Side-chain edits in a minibinder against a Streptomyces primase/polymerase

The target is the N-terminal region of a bifunctional DNA primase/polymerase from Streptomyces. The site combines several strands with neighbouring loops, presenting a mix of exposed backbone, nonpolar side chains and charged groups.

Target sequence: MNPTLTHTDADLSDLILGPLELGWLRPTGRVPDVLLAWENGALGEVPAGLAWDVVRLPTGVAYETVRRLRTARAPLGPVLATPLGVDFLVTPGSADGWDAPGSARLPDRTLVLLPHPDYFEPRHLGNRSWIVRPATGALTEGPALRDAYALARATAQTTR

Starting minibinder, 94 residues: MDDDFGFSLDPEGVGFVAFSYLTNEVARRLGISLSRAEQIMLNGPQSDEEREALREALEAFREYLAERLSPEDLAEAEEALRAYVDERWPGLLQ

Predicted structure:
Amino acid sequence: MNPTLTHTDADLSDLILGPLELGWLRPTGRVPDVLLAWENGALGEVPAGLAWDVVRLPTGVAYETVRRLRTARAPLGPVLATPLGVDFLVTPGSADGWDAPGSARLPDRTLVLLPHPDYFEPRHLGNRSWIVRPATGALTEGPALRDAYALARATAQTTR
Amino acid sequence: MDDDFGFSLDPEGVGFVAFSYLTNEVARRLGISLSRAEQIMLNGPQSDEEREALREALEAFREYLAERLSPEDLAEAEEALRAYVDERWPGLLQ
Repeated sequence: MNPTLTHTDADLSDLILGPLELGWLRPTGRVPDVLLAWENGALGEVPAGLAWDVVRLPTGVAYETVRRLRTARAPLGPVLATPLGVDFLVTPGSADGWDAPGSARLPDRTLVLLPHPDYFEPRHLGNRSWIVRPATGALTEGPALRDAYALARATAQTTR
Repeated sequence: MDDDFGFSLDPEGVGFVAFSYLTNEVARRLGISLSRAEQIMLNGPQSDEEREALREALEAFREYLAERLSPEDLAEAEEALRAYVDERWPGLLQ
């Protein structure tokens, strides 16, 4: 890549809203509505189950779960902190039969509230902040999430 | 085809599903935004109108569960839901 274009233009990329990576969102059929909400400074409303399933984990264990997924080099999709818990966007069907203690796969058609991807720590909109920004269209796999969550729970129980 | 239920039947798992479902229902019943409904849910209902909307939303959620769970799982889920509701919104069901 041209160093002048790429590195010194990091400020330019920050100054313009570069193209959003919407590959994660496009299959939902909700892009126009979500973009309109974001343009108005509001949260997008998208039903779970259209393009990805949603698994909600308790906040106290979710960050360690992300760390374990990264360490395992597992595919890691968008992860959103919410006031209800931490939502993981997962490959459709991959969390079928989810029964891990203290957690849930949200039912199909549950509306989830999604801030613009630029709201990542320390920025929040509607008490929401992306922990893992939706960028590449990658999604987390349910089995890997379940394994990472189980280990994160075990670690939380043995530490103070 | 799809099994809509992939959550643990303990109060936390049931609560995660219930909270989102109830927020949507409260918003619809009161004619308010999802964000305002969420604040009512997080802070607890503060008026008779809000309490009634939440009670009606809870009944709708129980019907939703009844359509999808075996009788054994439904009994467990309803027990967990009661525990979650009593902890989250004390006195709502009195």

All structures and outcomes here are computed, and none has been confirmed by experiment. Each variant is made from, and compared with, the best design so far, which I call the baseline.

The first variant, D4→F, seems to hurt predicted binding. D4 sits in the binder's N-terminal loop, where it makes a backbone hydrogen bond to target R105. With phenylalanine there, the model cannot place the binder reliably, so there are no new contacts to read. A large aromatic ring may be a poor substitute for a small charged group in this loop. The starting design remains the baseline.

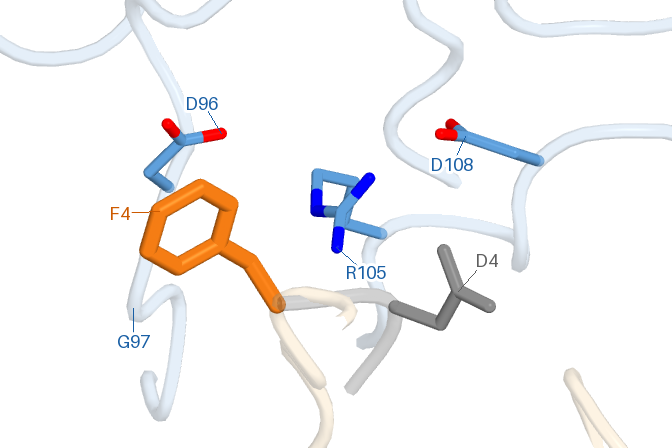
Binder edit D4→F, with the old side chain in gray, the new one in orange, and target D96, G97, R105 and D108 in blue. The close-ups each come from a single predicted structure, whose polar contacts are dashed; the text follows the consensus of the predictions, so the two can differ.

M1→D/Y21→F is predicted to enhance affinity. Neither binder position, at the N-terminus or in helix 1, holds a steady contact with the target before or after. Elsewhere, binder D4 gains a hydrogen bond to the backbone of target G97, so the loop may settle a little differently. Since the edits arrive together, neither can take the credit alone. Both go into the baseline.

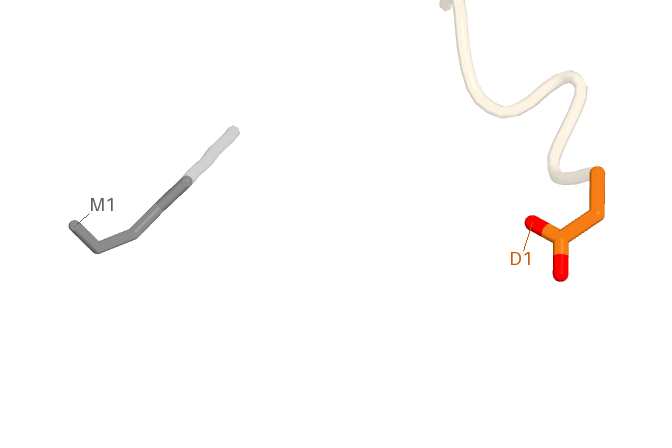
Binder edit M1→D, with the old binder laid onto the new pose and no target residue near enough to draw.

G13→V/Q39→S behaves in the model as a severely compromised binder. G13 in helix 1 lightly brushes target G102, S103 and A104, while Q39 in helix 2 just reaches target N127. The variant has no dependable bound arrangement. A branched valine could crowd the spot where glycine lets the helix approach the target loop, but this pair does not separate the two edits. Neither is kept.

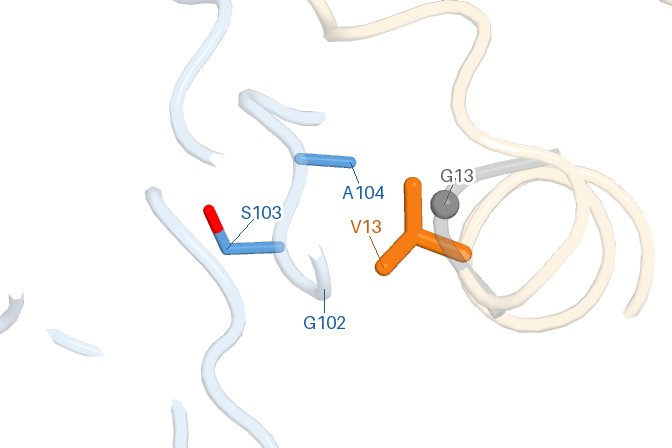
Binder edit G13→V beside target G102, S103 and A104.

For D4→E/F16→I, the computed verdict is detrimental. The longer glutamate loses the hydrogen bond that binder D4 makes to target G97. In helix 1, F16 lies against target R56, L57, P58, S103 and A104, whereas isoleucine no longer reaches L57 or P58. Binder S8 also loses its packing with target P101, and binder S20 its hydrogen bond to target R56. The interface appears to loosen in several places, and either edit could be responsible.

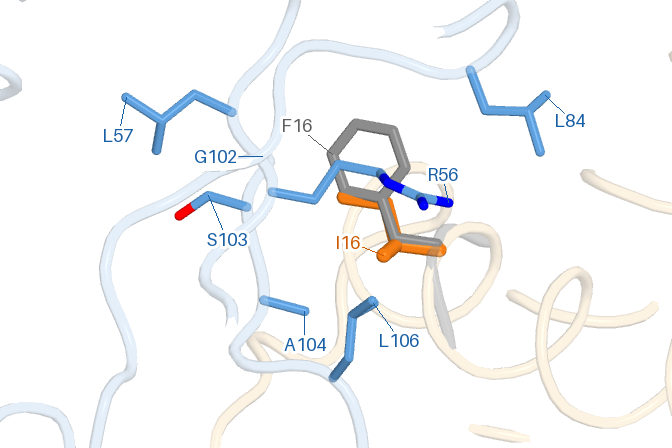
Binder edit F16→I among target R56, L57, L84, G102, S103, A104 and L106.

F7→N/Y64→P seems to hurt predicted binding badly. F7, in the binder's loop, pairs its backbone with that of target W98 and rests against target A104. Y64 in helix 3 grazes target P107. The model finds no convincing placement for the variant. Asparagine gives up a nonpolar ring and proline tends to disrupt helices, so either is a plausible cause.

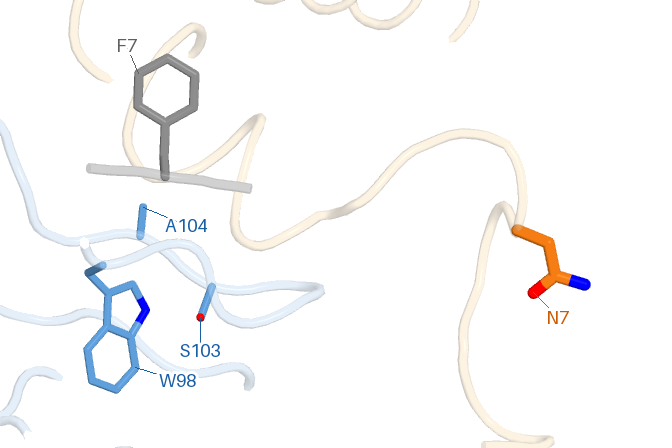
Binder edit F7→N, with the variant laid onto the earlier design's pose, near target W98, S103 and A104.

In the modelled complex, F5→P is an affinity-enhancing change. This binder loop residue makes only glancing contact with target R105 as either phenylalanine or proline, so the contacts do not explain the gain. Proline restricts backbone motion, and it may help hold neighbouring G6 and F7 in the shape they need to pair with the target. P5 joins the baseline.

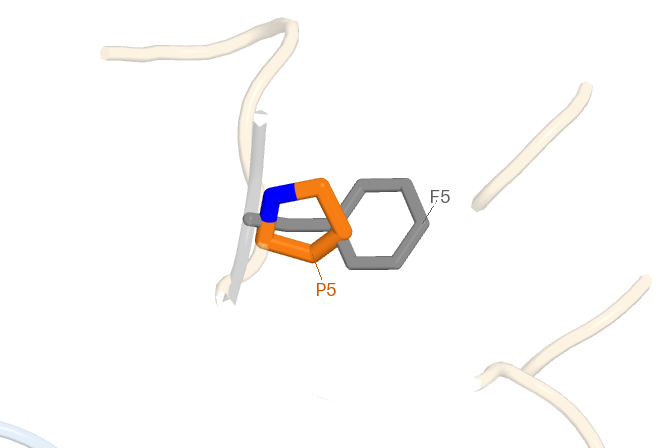
Binder edit F5→P, with no target residue close enough to be shown.

L22→A behaves as a weaker binder in the prediction. Neither residue at this helix 1 position has a steady target contact, but a hydrogen bond that the baseline now makes from the backbone of binder F16 to target R56 disappears. Leucine may support the binder's own packing, with alanine too small to keep the helix in the same position. L22 stays.

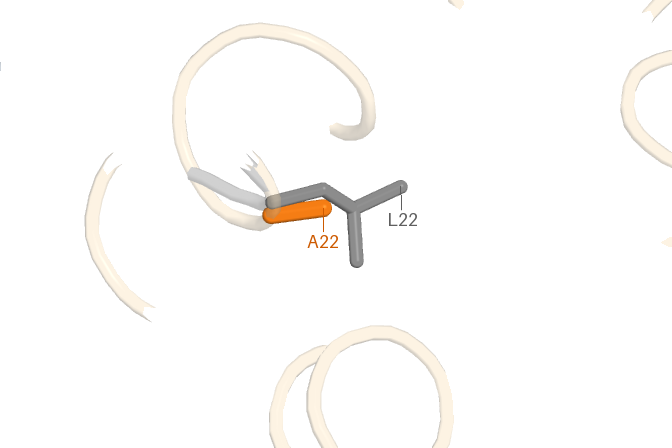
Binder edit L22→A, with no target residue within drawing range.

The predicted verdict on F16→L is strongly detrimental. In the baseline, binder F16 combines that hydrogen bond with packing across target R56, L57, P58, S103 and A104. With leucine, the docking becomes uncertain. Leucine is still hydrophobic, as is the isoleucine tried earlier, which suggests that this surface calls for the reach and flat face of an aromatic ring.

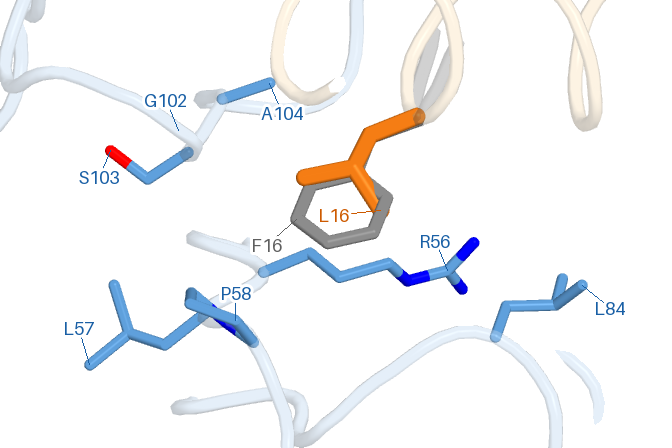
Binder edit F16→L among target R56, L57, P58, L84, G102, S103 and A104.

L34→F looks very damaging to predicted binding. From helix 2, binder L34 nestles against target E45, L111 and L113 on the strands. Phenylalanine keeps the leucine contacts but loses E45. The hydrogen bond from binder F16 to target R56 also goes, as does the baseline's packing of binder Y64 against target P107. The bulkier ring may shift the binder enough to disturb distant contacts.

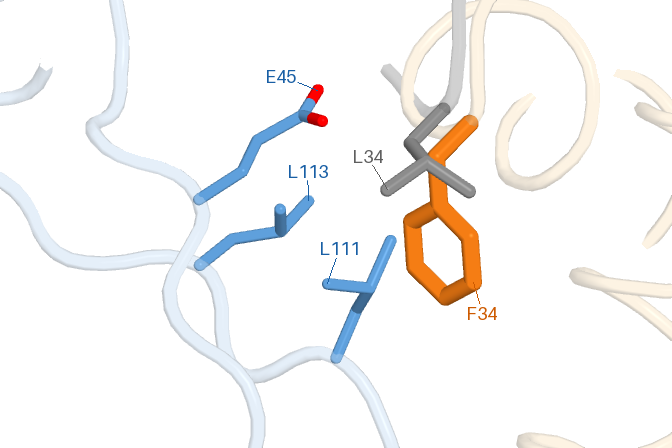
Binder edit L34→F against target E45, L111 and L113.

S20→Y/N24→D, both in helix 1, is computed to reduce affinity sharply. Binder S20 hydrogen bonds to target R56. Tyrosine keeps that bond, adds another to target D87, and presses against target R56, L106 and T110. Binder position 24 only skims target L111 either way, and binder F16 loses its backbone bond to R56. The extra contacts do not add up to a better design. The large ring might displace the helix, or the new negative charge might be unwelcome, and the pair cannot tell us which.

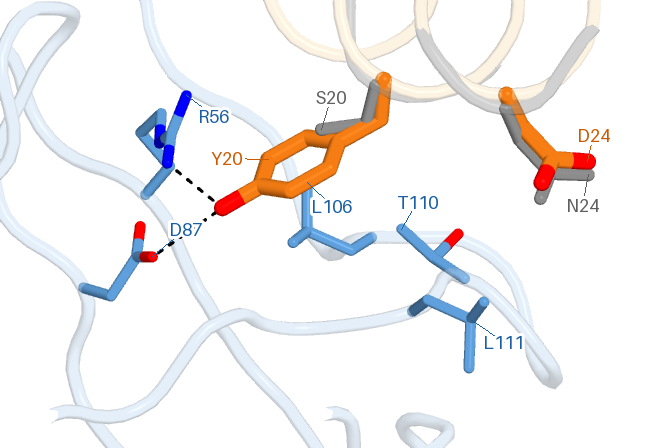
Binder edits S20→Y/N24→D with target R56, D87, L106, T110 and L111.

S8→D comes out of the model as a far poorer binder. S8 is closely knit into the target loop: it hydrogen bonds to the backbone of target A100, G102 and S103, sits against P101, and pairs its own backbone with S103. The aspartate variant cannot be placed with confidence. A serine hydroxyl can both donate and accept hydrogen bonds, whereas a carboxylate only accepts, and it would probably sit badly near backbone carbonyls.

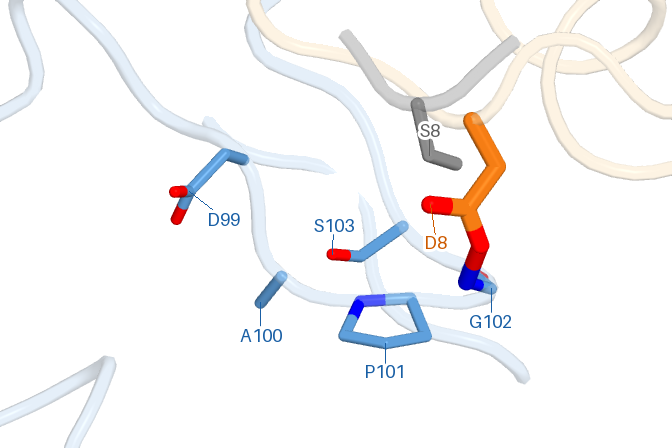
Binder edit S8→D beside target D99, A100, P101, G102 and S103.

On G13→L, the computed verdict is heavily unfavorable. The light contact of binder G13 with target G102, S103 and A104 gives way to a complex with no reliable geometry. This time the position is edited alone. The result agrees with the earlier valine-containing variant and suggests that helix 1 passes too close to the target loop to fit a bulky side chain here.

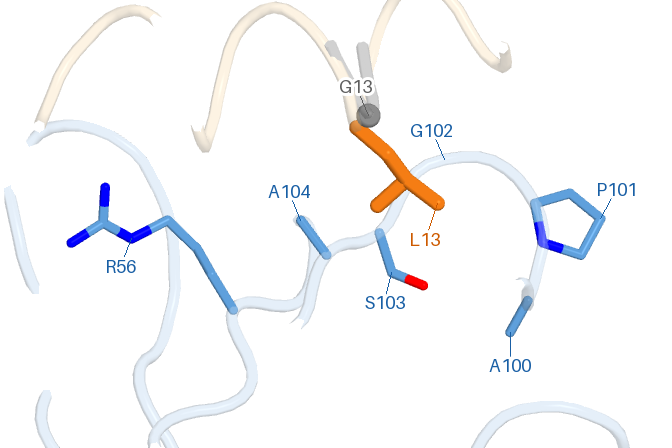
Binder edit G13→L, with the variant laid onto the earlier design's pose, near target R56 and A100 through A104.

E38→D seems to cost a great deal of predicted binding. Binder E38, in helix 2, forms a salt bridge with target R128. Aspartate retains the bridge and adds packing against target L113, so the contacts alone do not account for the drop. One possibility is that the shorter side chain reaches the arginine only with poorer geometry.

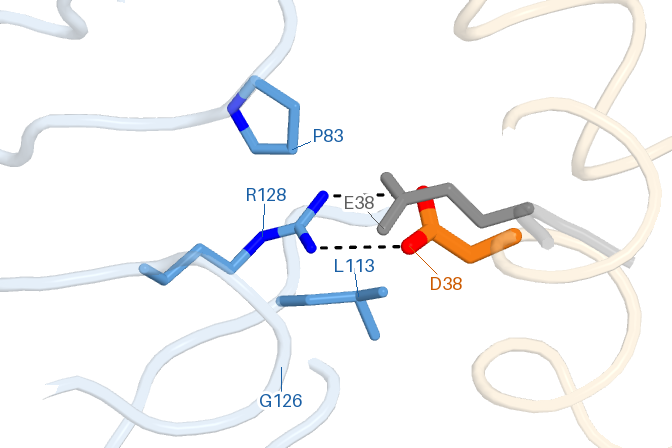
Binder edit E38→D with target P83, L113, G126 and R128.

For the modelled complex, G6→P is a strongly affinity-reducing change. G6 in the binder's loop makes a backbone-to-backbone hydrogen bond with target R105. Proline loses it and merely brushes target W98 and R105, and the bond from binder F16 to target R56 goes too. Proline has no amide hydrogen and cannot adopt many of glycine's conformations, which may be why it suits position 5 but not its neighbour.

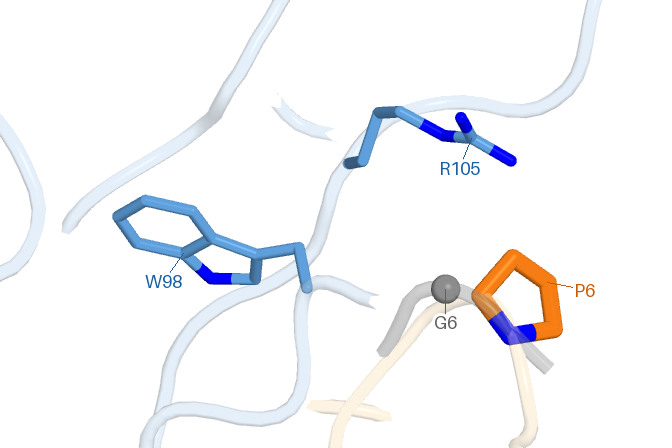
Binder edit G6→P next to target W98 and R105.

Y64→Q behaves as a much weakened binder in the prediction. Y64 in helix 3 leans on target P107, while glutamine has no lasting target contact. Aromatic rings often stack well on proline, and a flexible polar side chain probably cannot supply the same surface. Tyrosine is retained.

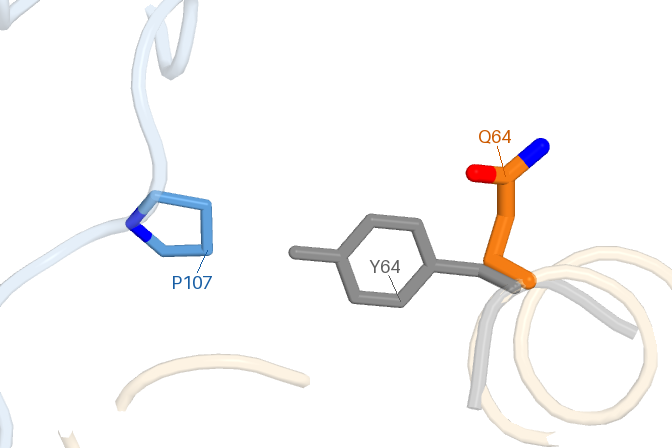
Binder edit Y64→Q near target P107.

For D73→N, the predicted verdict is beneficial. The position lies in binder helix 4 and has no steady contact with the target in either form, so the interface offers no explanation. Removing a negative charge from this acidic binder might ease repulsion, though that is only a guess. N73 is carried into the baseline.

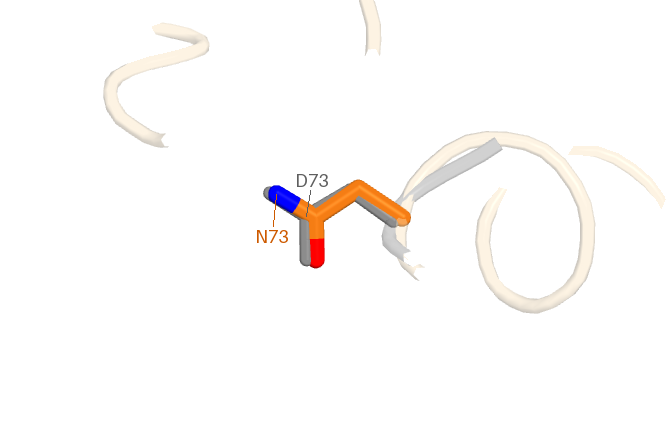
Binder edit D73→N, with no target residue near enough to appear.

L42→F appears to hurt modelled binding severely. Binder L42 in helix 2 rests against target P83, and phenylalanine touches both P83 and L84. No lost contact explains the result. The ring may simply be too large for the way this helix sits on the target, as suspected at binder position 34.

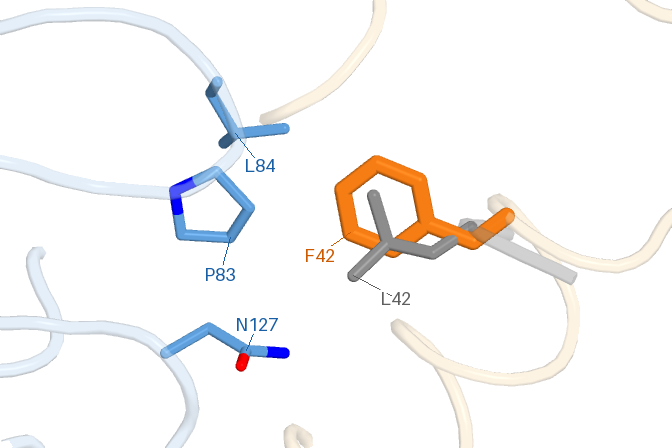
Binder edit L42→F with target P83, L84 and N127.

F19→N is expected to reduce affinity by a wide margin. Binder F19, in helix 1, lies against target L84. Asparagine still touches that leucine, but the backbone bond from binder F16 to target R56 is lost. A small polar amide is probably a much poorer partner for leucine than a phenyl ring, even though both make contact. F19 stays.

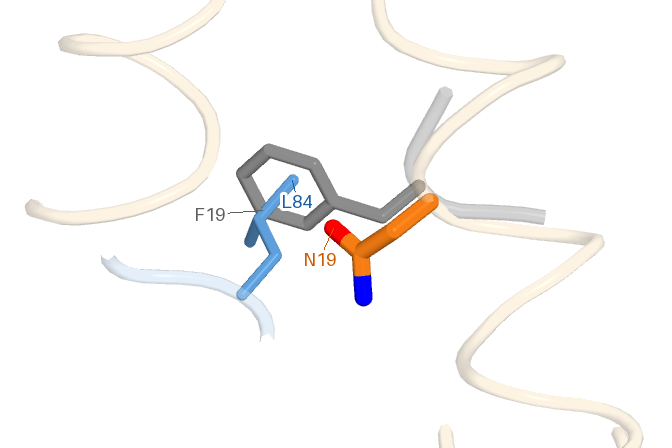
Binder edit F19→N against target L84.

The best design overall carries M1→D/F5→P/Y21→F/D73→N. It is predicted to be far better than the starting design, and its interface is modelled with confidence.

Final sequence: DDDDPGFSLDPEGVGFVAFSFLTNEVARRLGISLSRAEQIMLNGPQSDEEREALREALEAFREYLAERLSPENLAEAEEALRAYVDERWPGLLQ

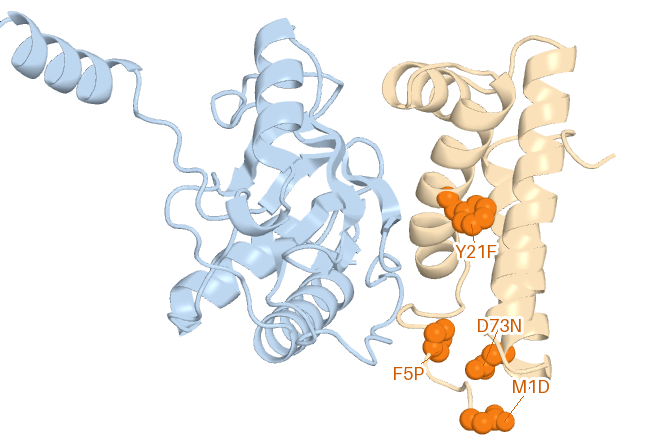
The whole final complex, with the target in pale blue, the binder in pale orange, and side chains that differ from the start as orange spheres.

Against this target, the predictions favor a binder loop that hydrogen bonds to the exposed backbone from target G97 to R105. That means aspartate at binder position 4, glycine at 6, phenylalanine at 7 and a small hydroxyl at 8, although F7 is only edited as part of a pair. Binder D10 and E12 also contact target G102 but are untested.

On the binder's helices, they favor glycine at 13 and aromatic side chains at 16, 19 and 64, which meet the target around R56 to P58, at L84 and at P107 respectively. Leucine is preferred to phenylalanine at binder positions 34 and 42, and glutamate to aspartate at 38, opposite target R128. Serine at binder position 20 supplies a hydrogen bond to target R56, though it too is only edited in a pair.

The predictions disfavor extra bulk at binder positions 13, 34 and 42, smaller or polar replacements for the interface aromatics, a carboxylate at 8, and proline at 6. The computed gains all come from edits at positions with little or no direct target contact, with the residues that carry the interface left intact.